# Reading a nanobody interface on an Actinomycetes monooxygenase

## The covered surface

What does the binder sit on? It covers a patch where a helix ends, turns through a short loop and continues into a strand. The patch is mostly nonpolar, with a basic lysine on the helix side and an acidic glutamate on the strand. The target is an antibiotic biosynthesis monooxygenase from Actinomycetes, and the sequence shown may be one domain of it. The binder is a nanobody.

Target sequence: MIVRMWEATIAPGRYDEAVEWVRRDLVKRALFTAGCMAAEILVHEGSPASVVLLTRWDVAPVFAEGPPDGMFVRARAQHLQTLRPDIA

Starting binder sequence: QVQLQESGGGLVQPGGSLRLSCSASGSIFSILIGGWYRQALGKQRELVANIDDDGRTKYIDSVKGRFTISRDNAKNMVYLQMNSLKPEDTAVYFCNAASLADADPSYWLRYWGQGTQVTVSS

The two are predicted to dock like this:
Amino acid sequence: MIVRMWEATIAPGRYDEAVEWVRRDLVKRALFTAGCMAAEILVHEGSPASVVLLTRWDVAPVFAEGPPDGMFVRARAQHLQTLRPDIA
Amino acid sequence: QVQLQESGGGLVQPGGSLRLSCSASGSIFSILIGGWYRQALGKQRELVANIDDDGRTKYIDSVKGRFTISRDNAKNMVYLQMNSLKPEDTAVYFCNAASLADADPSYWLRYWGQGTQVTVSS
Repeated sequence: MIVRMWEATIAPGRYDEAVEWVRRDLVKRALFTAGCMAAEILVHEGSPASVVLLTRWDVAPVFAEGPPDGMFVRARAQHLQTLRPDIA
Repeated sequence: QVQLQESGGGLVQPGGSLRLSCSASGSIFSILIGGWYRQALGKQRELVANIDDDGRTKYIDSVKGRFTISRDNAKNMVYLQMNSLKPEDTAVYFCNAASLADADPSYWLRYWGQGTQVTVSS
């Protein structure tokens, strides 16, 4: 199981628009892509505000978020492996 | 809570047709993405087709023109019409649906059926 963490800093004054794009457009496109098993949206309502989309994949993701120009001042993605909580 | 039930699998000759049906029950959640995956013996499960809530579809190349996914939102049904079947289509076919998680609606989750066997053999 691979977790893709996409995180982005939202451009000033565009918080509601950005969250709605993630909720309606991005999540649907992720879940429409082969191998995507789950999605979760996290937000930080600070200055600057930010959003994170976590997606879980049973194969290596072939996916690009494709954010609209000017909606985010920066964005990045990374792939994470699940660490087992118990070692002993 | 969300339960998916497949039907319509079976044995068919090459060139034949089957129609798979999937019903979603036990929940009032709308299906965002309906889909079919398949798993052939000794292989990983692979996507076959997806359909979203606006009716947009996507297929893997090996089934384009032969398979058609459809849905009936009023009945919470997803269908796969499989025409011109080939031996390489032999697999267990799994219905799936992406929806809000029933126990914790703070995230989206893909639910799975138990699978139905499709065998294409002369």

Residues are numbered sequentially along each chain. Structures and effects on binding alike are computed by a structure prediction model that scores the interface; none is measured.

On the target, V27, K28, L31 and F32 lie on the helix, G35 and C36 in the loop, and M37, A39 and E40 on the strand. The binder meets them with its three CDR loops and a few framework residues. Each design below is compared with the parent sequence, the best design so far.

## The strand edge and the F32 face

What if two CDR3 residues facing the strand change together, Y107E and L109P?

Result: The design underperforms the parent sequence in silico by a wide margin, and neither edit is kept. In the parent, binder Y107 packs against target E40, while L109 only grazes M37 and A38. The model gives no reliable placement for the new side chains. A likely problem is charge: E107 would bring a second negative group towards E40.

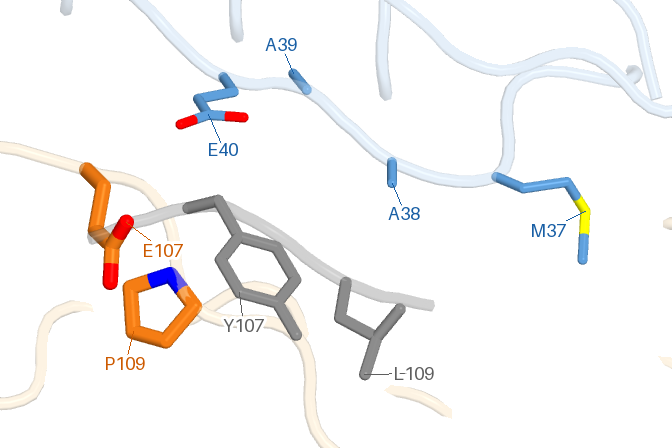
Close-up of Y107E and L109P near target residues M37, A38, A39 and E40, with the old side chains gray, the new ones orange and the target blue. Throughout, dashed lines are the polar contacts of just the one model drawn; the text counts only contacts that most of the models share.

What if CDR2 takes D53W, T57N and K58L at once?

Result: In silico, this design falls far short of the parent sequence, which stays unchanged. Binder D53 forms a salt bridge with target K28, K58 packs on F32, and T57 makes only slight contact with F32. The edited loop has no trustworthy modelled position. Tryptophan carries no charge, so losing the D53 salt bridge is a plausible cost, though three edits share the result.

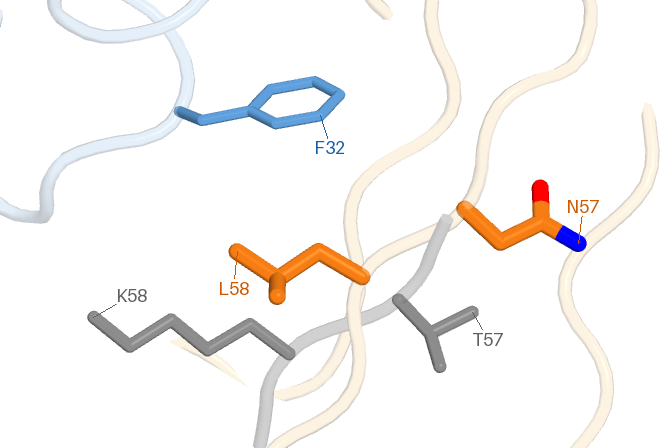
Close-up of K58L and T57N beside target residue F32.

What do two nonpolar substitutions in CDR2, I51V and T57I, do?

Result: The parent sequence outperforms this design in silico, by a plain rather than a large margin, and is retained. Both original residues make only light contact with target F32, and the new ones cannot be placed with confidence. The contacts alone do not explain the drop.

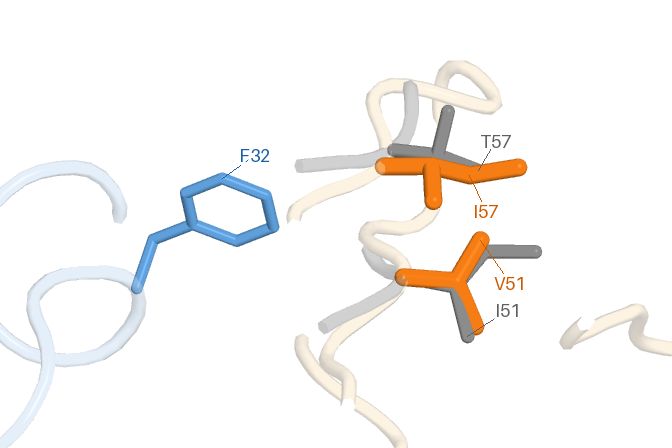
Close-up of I51V and T57I beside target residue F32.

How does the binder respond to K58P in CDR2 combined with Y107E and R110Y in CDR3?

Result: It underperforms heavily in silico, so the parent sequence carries on. K58 packs on target F32 and Y107 on E40. R110 does more: its side chain hydrogen-bonds to the backbone of L31 and C36, its own backbone pairs with that of M37, and it packs on M37. The variant's pose is too uncertain to show what replaces these contacts. Tyrosine, being uncharged and differently shaped, probably cannot stand in for the arginine side chain, but the trio does not isolate that effect.

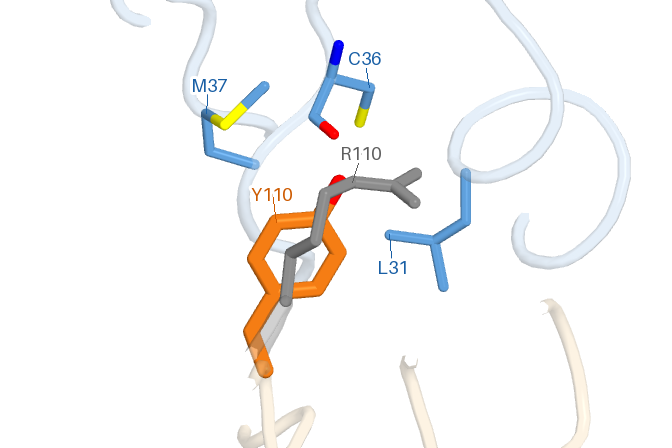
Close-up of R110Y, laid onto the earlier design's pose, near target residues L31, C36 and M37.

## The L31 contact and the tip of CDR3

What follows from I33V in CDR1 together with S106H and Y107L in CDR3?

Result: This design outperforms its parent in silico, and all three edits are carried forward. V33 still packs on target L31 and F32, as I33 did. H106 lightly touches A39, E40 and I41, where S106 touched only E40. L107 keeps the packing on E40, and D52, itself unedited, now also packs on K28. The smaller valine seems to be enough to cover the nonpolar L31 and F32, although the gain belongs to the set.

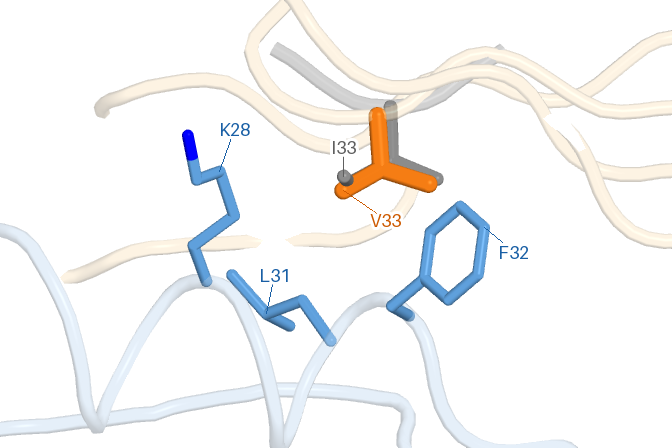
Close-up of I33V near target residues K28, L31 and F32.

Can the new parent take D52Q in CDR2 with H106K and W108M in CDR3?

Result: No; it ranks far below the parent sequence in silico, and the edits are dropped. D52 packs on target K28 and F32. W108 packs on V27, L31 and A39, and its backbone hydrogen-bonds to that of A39. H106 adds only faint contacts. None of the replacements settles into a dependable predicted pose. One possible cost is the negative charge that D52Q removes beside basic K28.

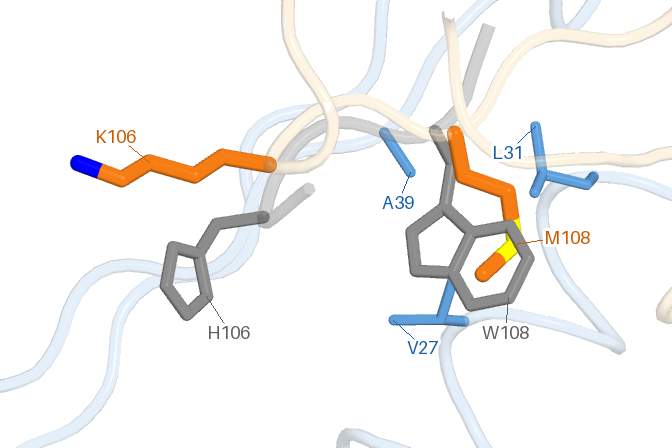
Close-up of W108M and H106K near target residues V27, L31 and A39.

What if V33T in CDR1 joins D52E and R56L in CDR2?

Result: A large loss in silico: the design underperforms and the parent sequence stands. V33 packs on target L31 and F32, D52 on K28 and F32, and R56 on F32. With the edits, the model is unsure where these side chains go. T33 is more polar than valine, which probably suits the nonpolar L31 and F32 less well. D52E keeps its charge, so charge loss there cannot be the explanation.

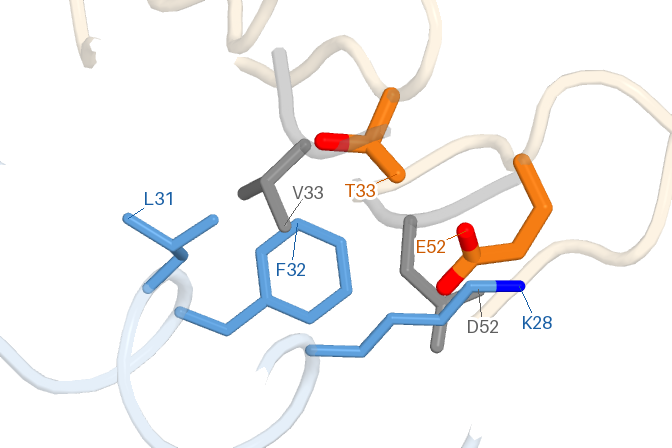
Close-up of D52E and V33T near target residues K28, L31 and F32.

What is the effect of K58E in CDR2 with L109V and R110D in CDR3?

Result: The parent sequence outperforms it by far in silico and remains in place. K58 packs on target F32, L109 brushes M37 and A38, and R110 holds the backbone of L31, C36 and M37. The edited side chains lack a confident placement. R110D swaps a long positive side chain for a short negative one, so the arginine's hydrogen bonds are probably lost.

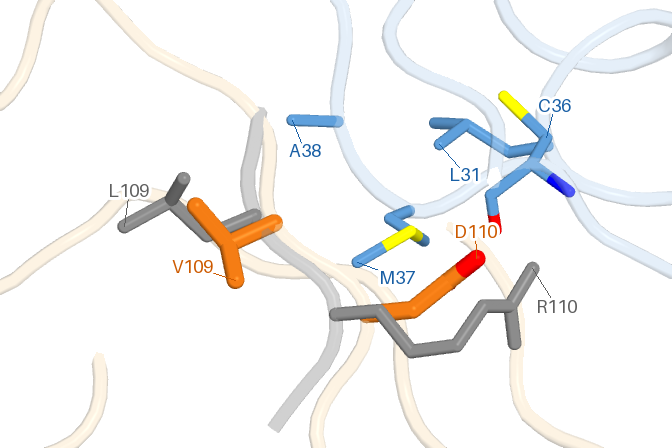
Close-up of R110D and L109V near target residues L31, C36, M37 and A38.

## The F32 backbone and the V27 to A39 patch

What does N50M in CDR2 bring when paired with W108I in CDR3?

Result: The pair outperforms the parent sequence in silico, and both edits move into it. N50 packs on target F32 and hydrogen-bonds to its backbone through its side chain. M50 gives up that bond but packs on F32 and T33. I108 keeps the backbone bond to A39 and the packing on V27 and L31, while losing the packing on A39. Unedited K58 gains a side-chain hydrogen bond to the backbone of F32. Methionine's nonpolar side chain probably suits F32, but neither edit is tested alone.

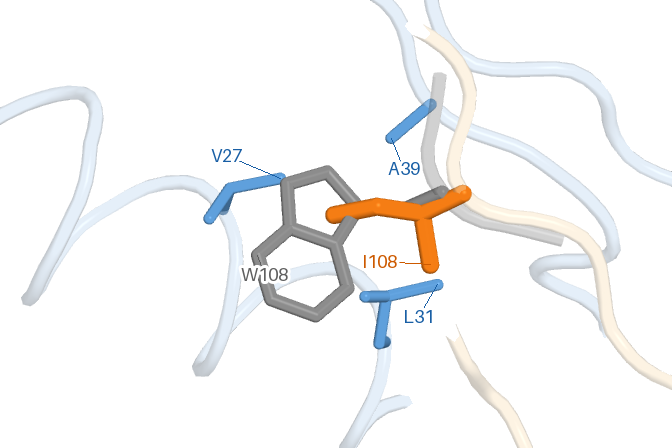
Close-up of W108I near target residues V27, L31 and A39.

What happens when V33M in CDR1 accompanies I108V in CDR3?

Result: This design does much worse than the parent sequence in silico, and neither edit survives. M33 holds L31 and F32 and adds K28, so the loss is not visible there. V108 keeps the backbone bond to A39 and the packing on L31 but no longer packs on V27, perhaps because valine is smaller. Elsewhere, the Y37 side chain loses its hydrogen bond to the backbone of target G35, and binder D104 comes close to E40, which has the same charge.

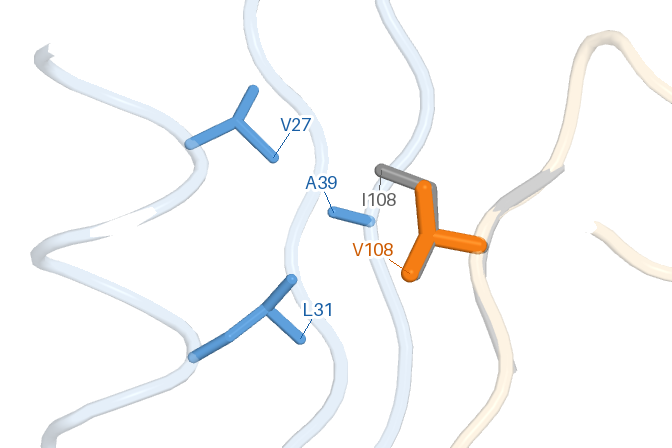
Close-up of I108V near target residues V27, L31 and A39.

And if I51L in CDR2 is combined with L109D in CDR3?

Result: Far below the parent sequence in silico, the design is set aside. I51 only skims target F32, and L109 makes similarly light contact with M37 and A38. The modelled variant offers no reliable new contacts. D109 would place a negative charge next to two nonpolar residues, a plausible penalty, though I51L is present too.

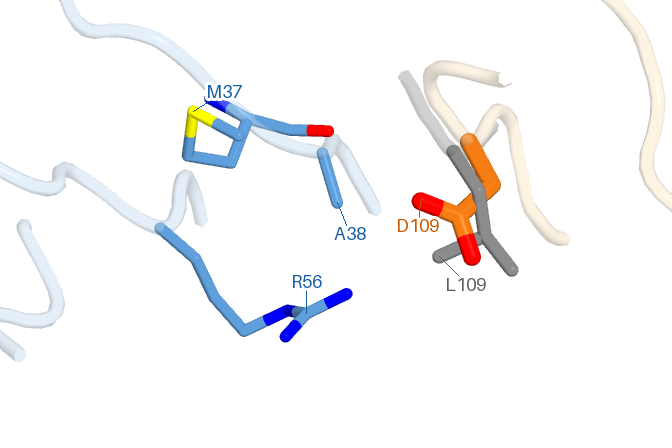
Close-up of L109D near target residues M37, A38 and R56.

Does the interface change character with M50H in CDR2 and I108L in CDR3?

Result: The design performs on a par with the parent sequence in silico, so the parent stays as it is. H50 gives up T33 but packs on F32 and hydrogen-bonds to its backbone through the side chain. L108 retains V27, L31 and the backbone bond to A39, and packs on A39 as well. The likely reading is that both positions tolerate more than one side chain of suitable size.

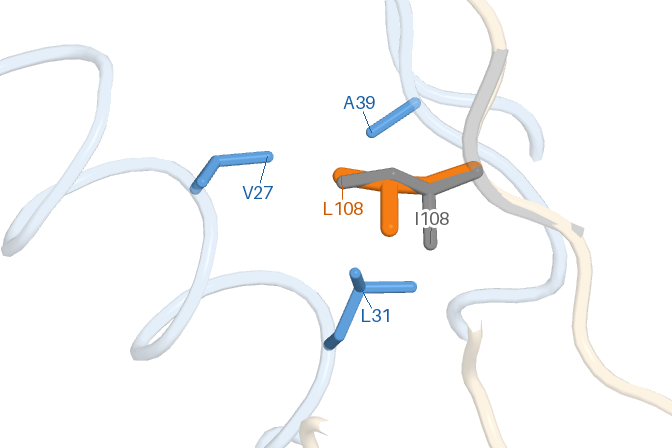
Close-up of I108L near target residues V27, L31 and A39.

## The K28 corner, F32 and the strand

What becomes of CDR2 with three neighbouring edits, M50F, I51S and D52W?

Result: It underperforms badly in silico, and the parent sequence is kept. M50 packs on target F32 and T33, D52 packs on F32, and I51 adds a slight touch. The model cannot position the edited loop with confidence. Two large aromatic side chains so close together may be hard to accommodate, but this remains an inference about the set.

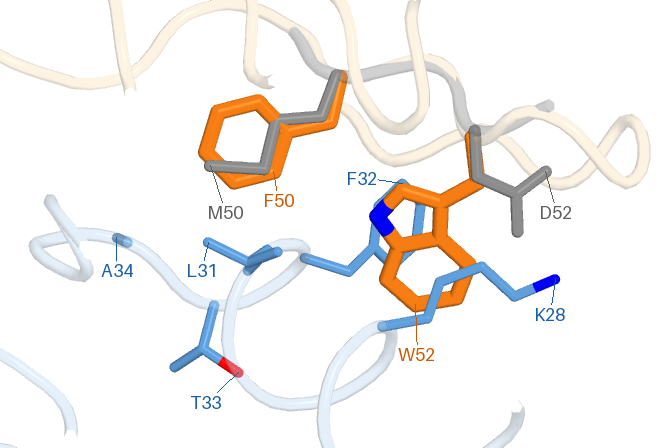
Close-up of M50F and D52W, laid onto the earlier design's pose, near target residues K28, L31, F32, T33 and A34.

How does the design fare with L32Y in CDR1, R56G in CDR2 and L107N in CDR3?

Result: The parent sequence outperforms it by a wide margin in silico and goes on unchanged. L32 packs on target K28, whereas Y32 only lightly meets L31. G56 scarcely reaches F32, which R56 covers; glycine has no side chain to do so, a probable part of the loss. N107 still packs on E40. The Y37 bond to G35 and the I108 contact with V27 also disappear.

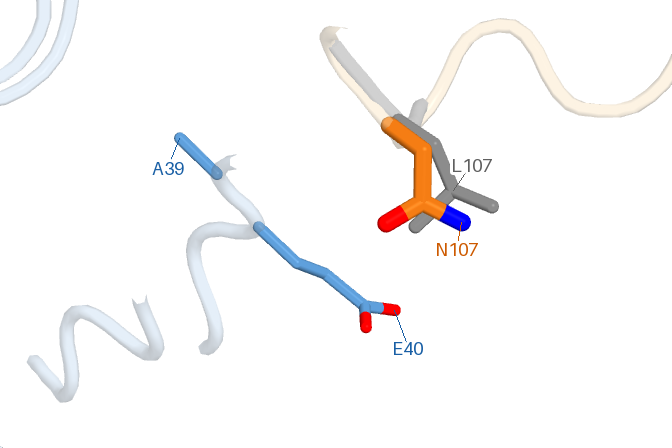
Close-up of L107N near target residues A39 and E40.

What if R56T in CDR2 is made with A98G and R110K in CDR3?

Result: The in silico drop is large, and none of the edits is adopted. T56 still packs on target F32. K110 keeps the hydrogen bonds to L31, C36 and M37 and even packs on all three. A98, however, packs on L31, and G98 makes no steady contact, as expected when the small side chain is removed. The Y37 bond to G35 and the W112 packing on M37 vanish too.

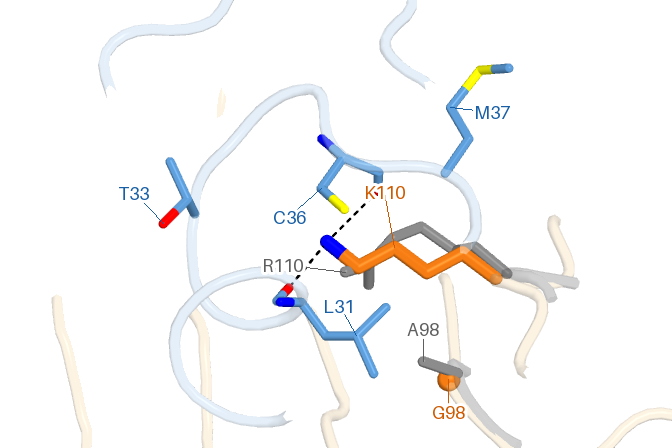
Close-up of R110K and A98G near target residues L31, T33, C36 and M37.

What do L32T in CDR1 and the CDR2 edits I51L and K58E do together?

Result: This design underperforms in silico, plainly but not drastically, leaving the parent sequence in place. T32 still packs on target K28, and L51 touches F32 as lightly as I51. E58 packs on F32 but loses the side-chain hydrogen bond that K58 makes to its backbone, a likely contributor. I108 also loses V27.

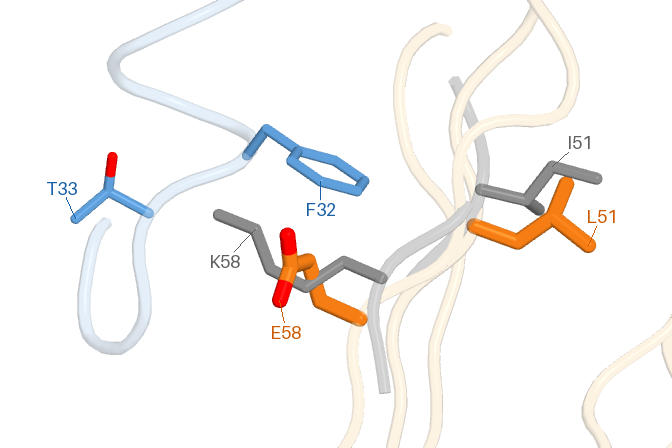
Close-up of K58E and I51L near target residues F32 and T33.

What if the CDR3 tip changes at three places, P105I, H106S and I108W?

Result: The design outperforms the parent sequence in silico, and all three edits are carried forward. P105 has no steady target contact; I105 lightly touches E40. S106 packs on I41 and its backbone hydrogen-bonds to that of I41, where H106 made only faint contacts. W108 packs on R23, V27, L31 and I41 and keeps the backbone bond to A39. The larger tryptophan probably covers more of the surface, but the three effects are not separated.

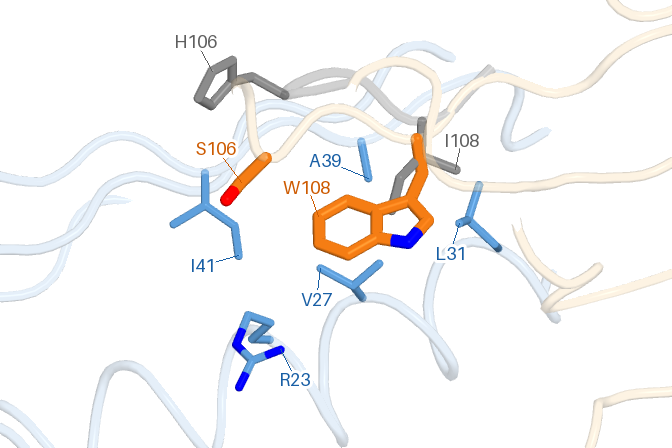
Close-up of I108W and H106S near target residues R23, V27, L31, A39 and I41.

## The complete interface

Which design is the overall best? The last one, which far outperforms the starting sequence in silico. It differs from the start by I33V, N50M, P105I and Y107L; positions 106 and 108 end with their original serine and tryptophan.

Final binder sequence: QVQLQESGGGLVQPGGSLRLSCSASGSIFSILVGGWYRQALGKQRELVAMIDDDGRTKYIDSVKGRFTISRDNAKNMVYLQMNSLKPEDTAVYFCNAASLADADISLWLRYWGQGTQVTVSS

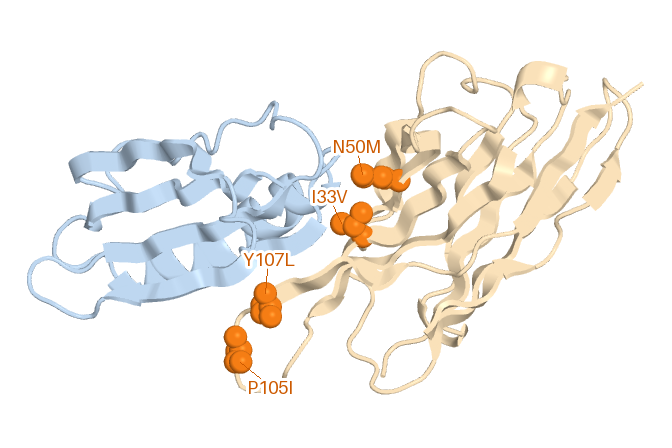
The whole final complex, with the target pale blue, the binder pale orange and the side chains that differ from the start as orange spheres.

## What this target wants from a binder

Which positions carry the interface? In CDR3, the predictions favor a sizeable nonpolar side chain at 108 against target V27 and L31. Tryptophan, isoleucine and leucine all appear in competitive designs, while the sets with valine or methionine do poorly. R110 is best kept: every set that replaces it falls far behind, even with lysine preserving its hydrogen bonds. At 107, leucine features in the better designs, and glutamate beside E40 is best avoided.

What suits the helix side? Keep the acidic D53 and D54, which form salt bridges with K28, and keep D52 close by. A compact nonpolar residue at 33 suits L31 and F32. Position 50 accepts asparagine, methionine or histidine, while K58 is worth keeping for its bond to the F32 backbone.

What should be avoided? The predictions disfavor the sets that add negative charge at 58, 107, 109 or 110, or trim R56 and A98 to glycine. Since every design combines edits, these are leanings rather than proven single-residue effects.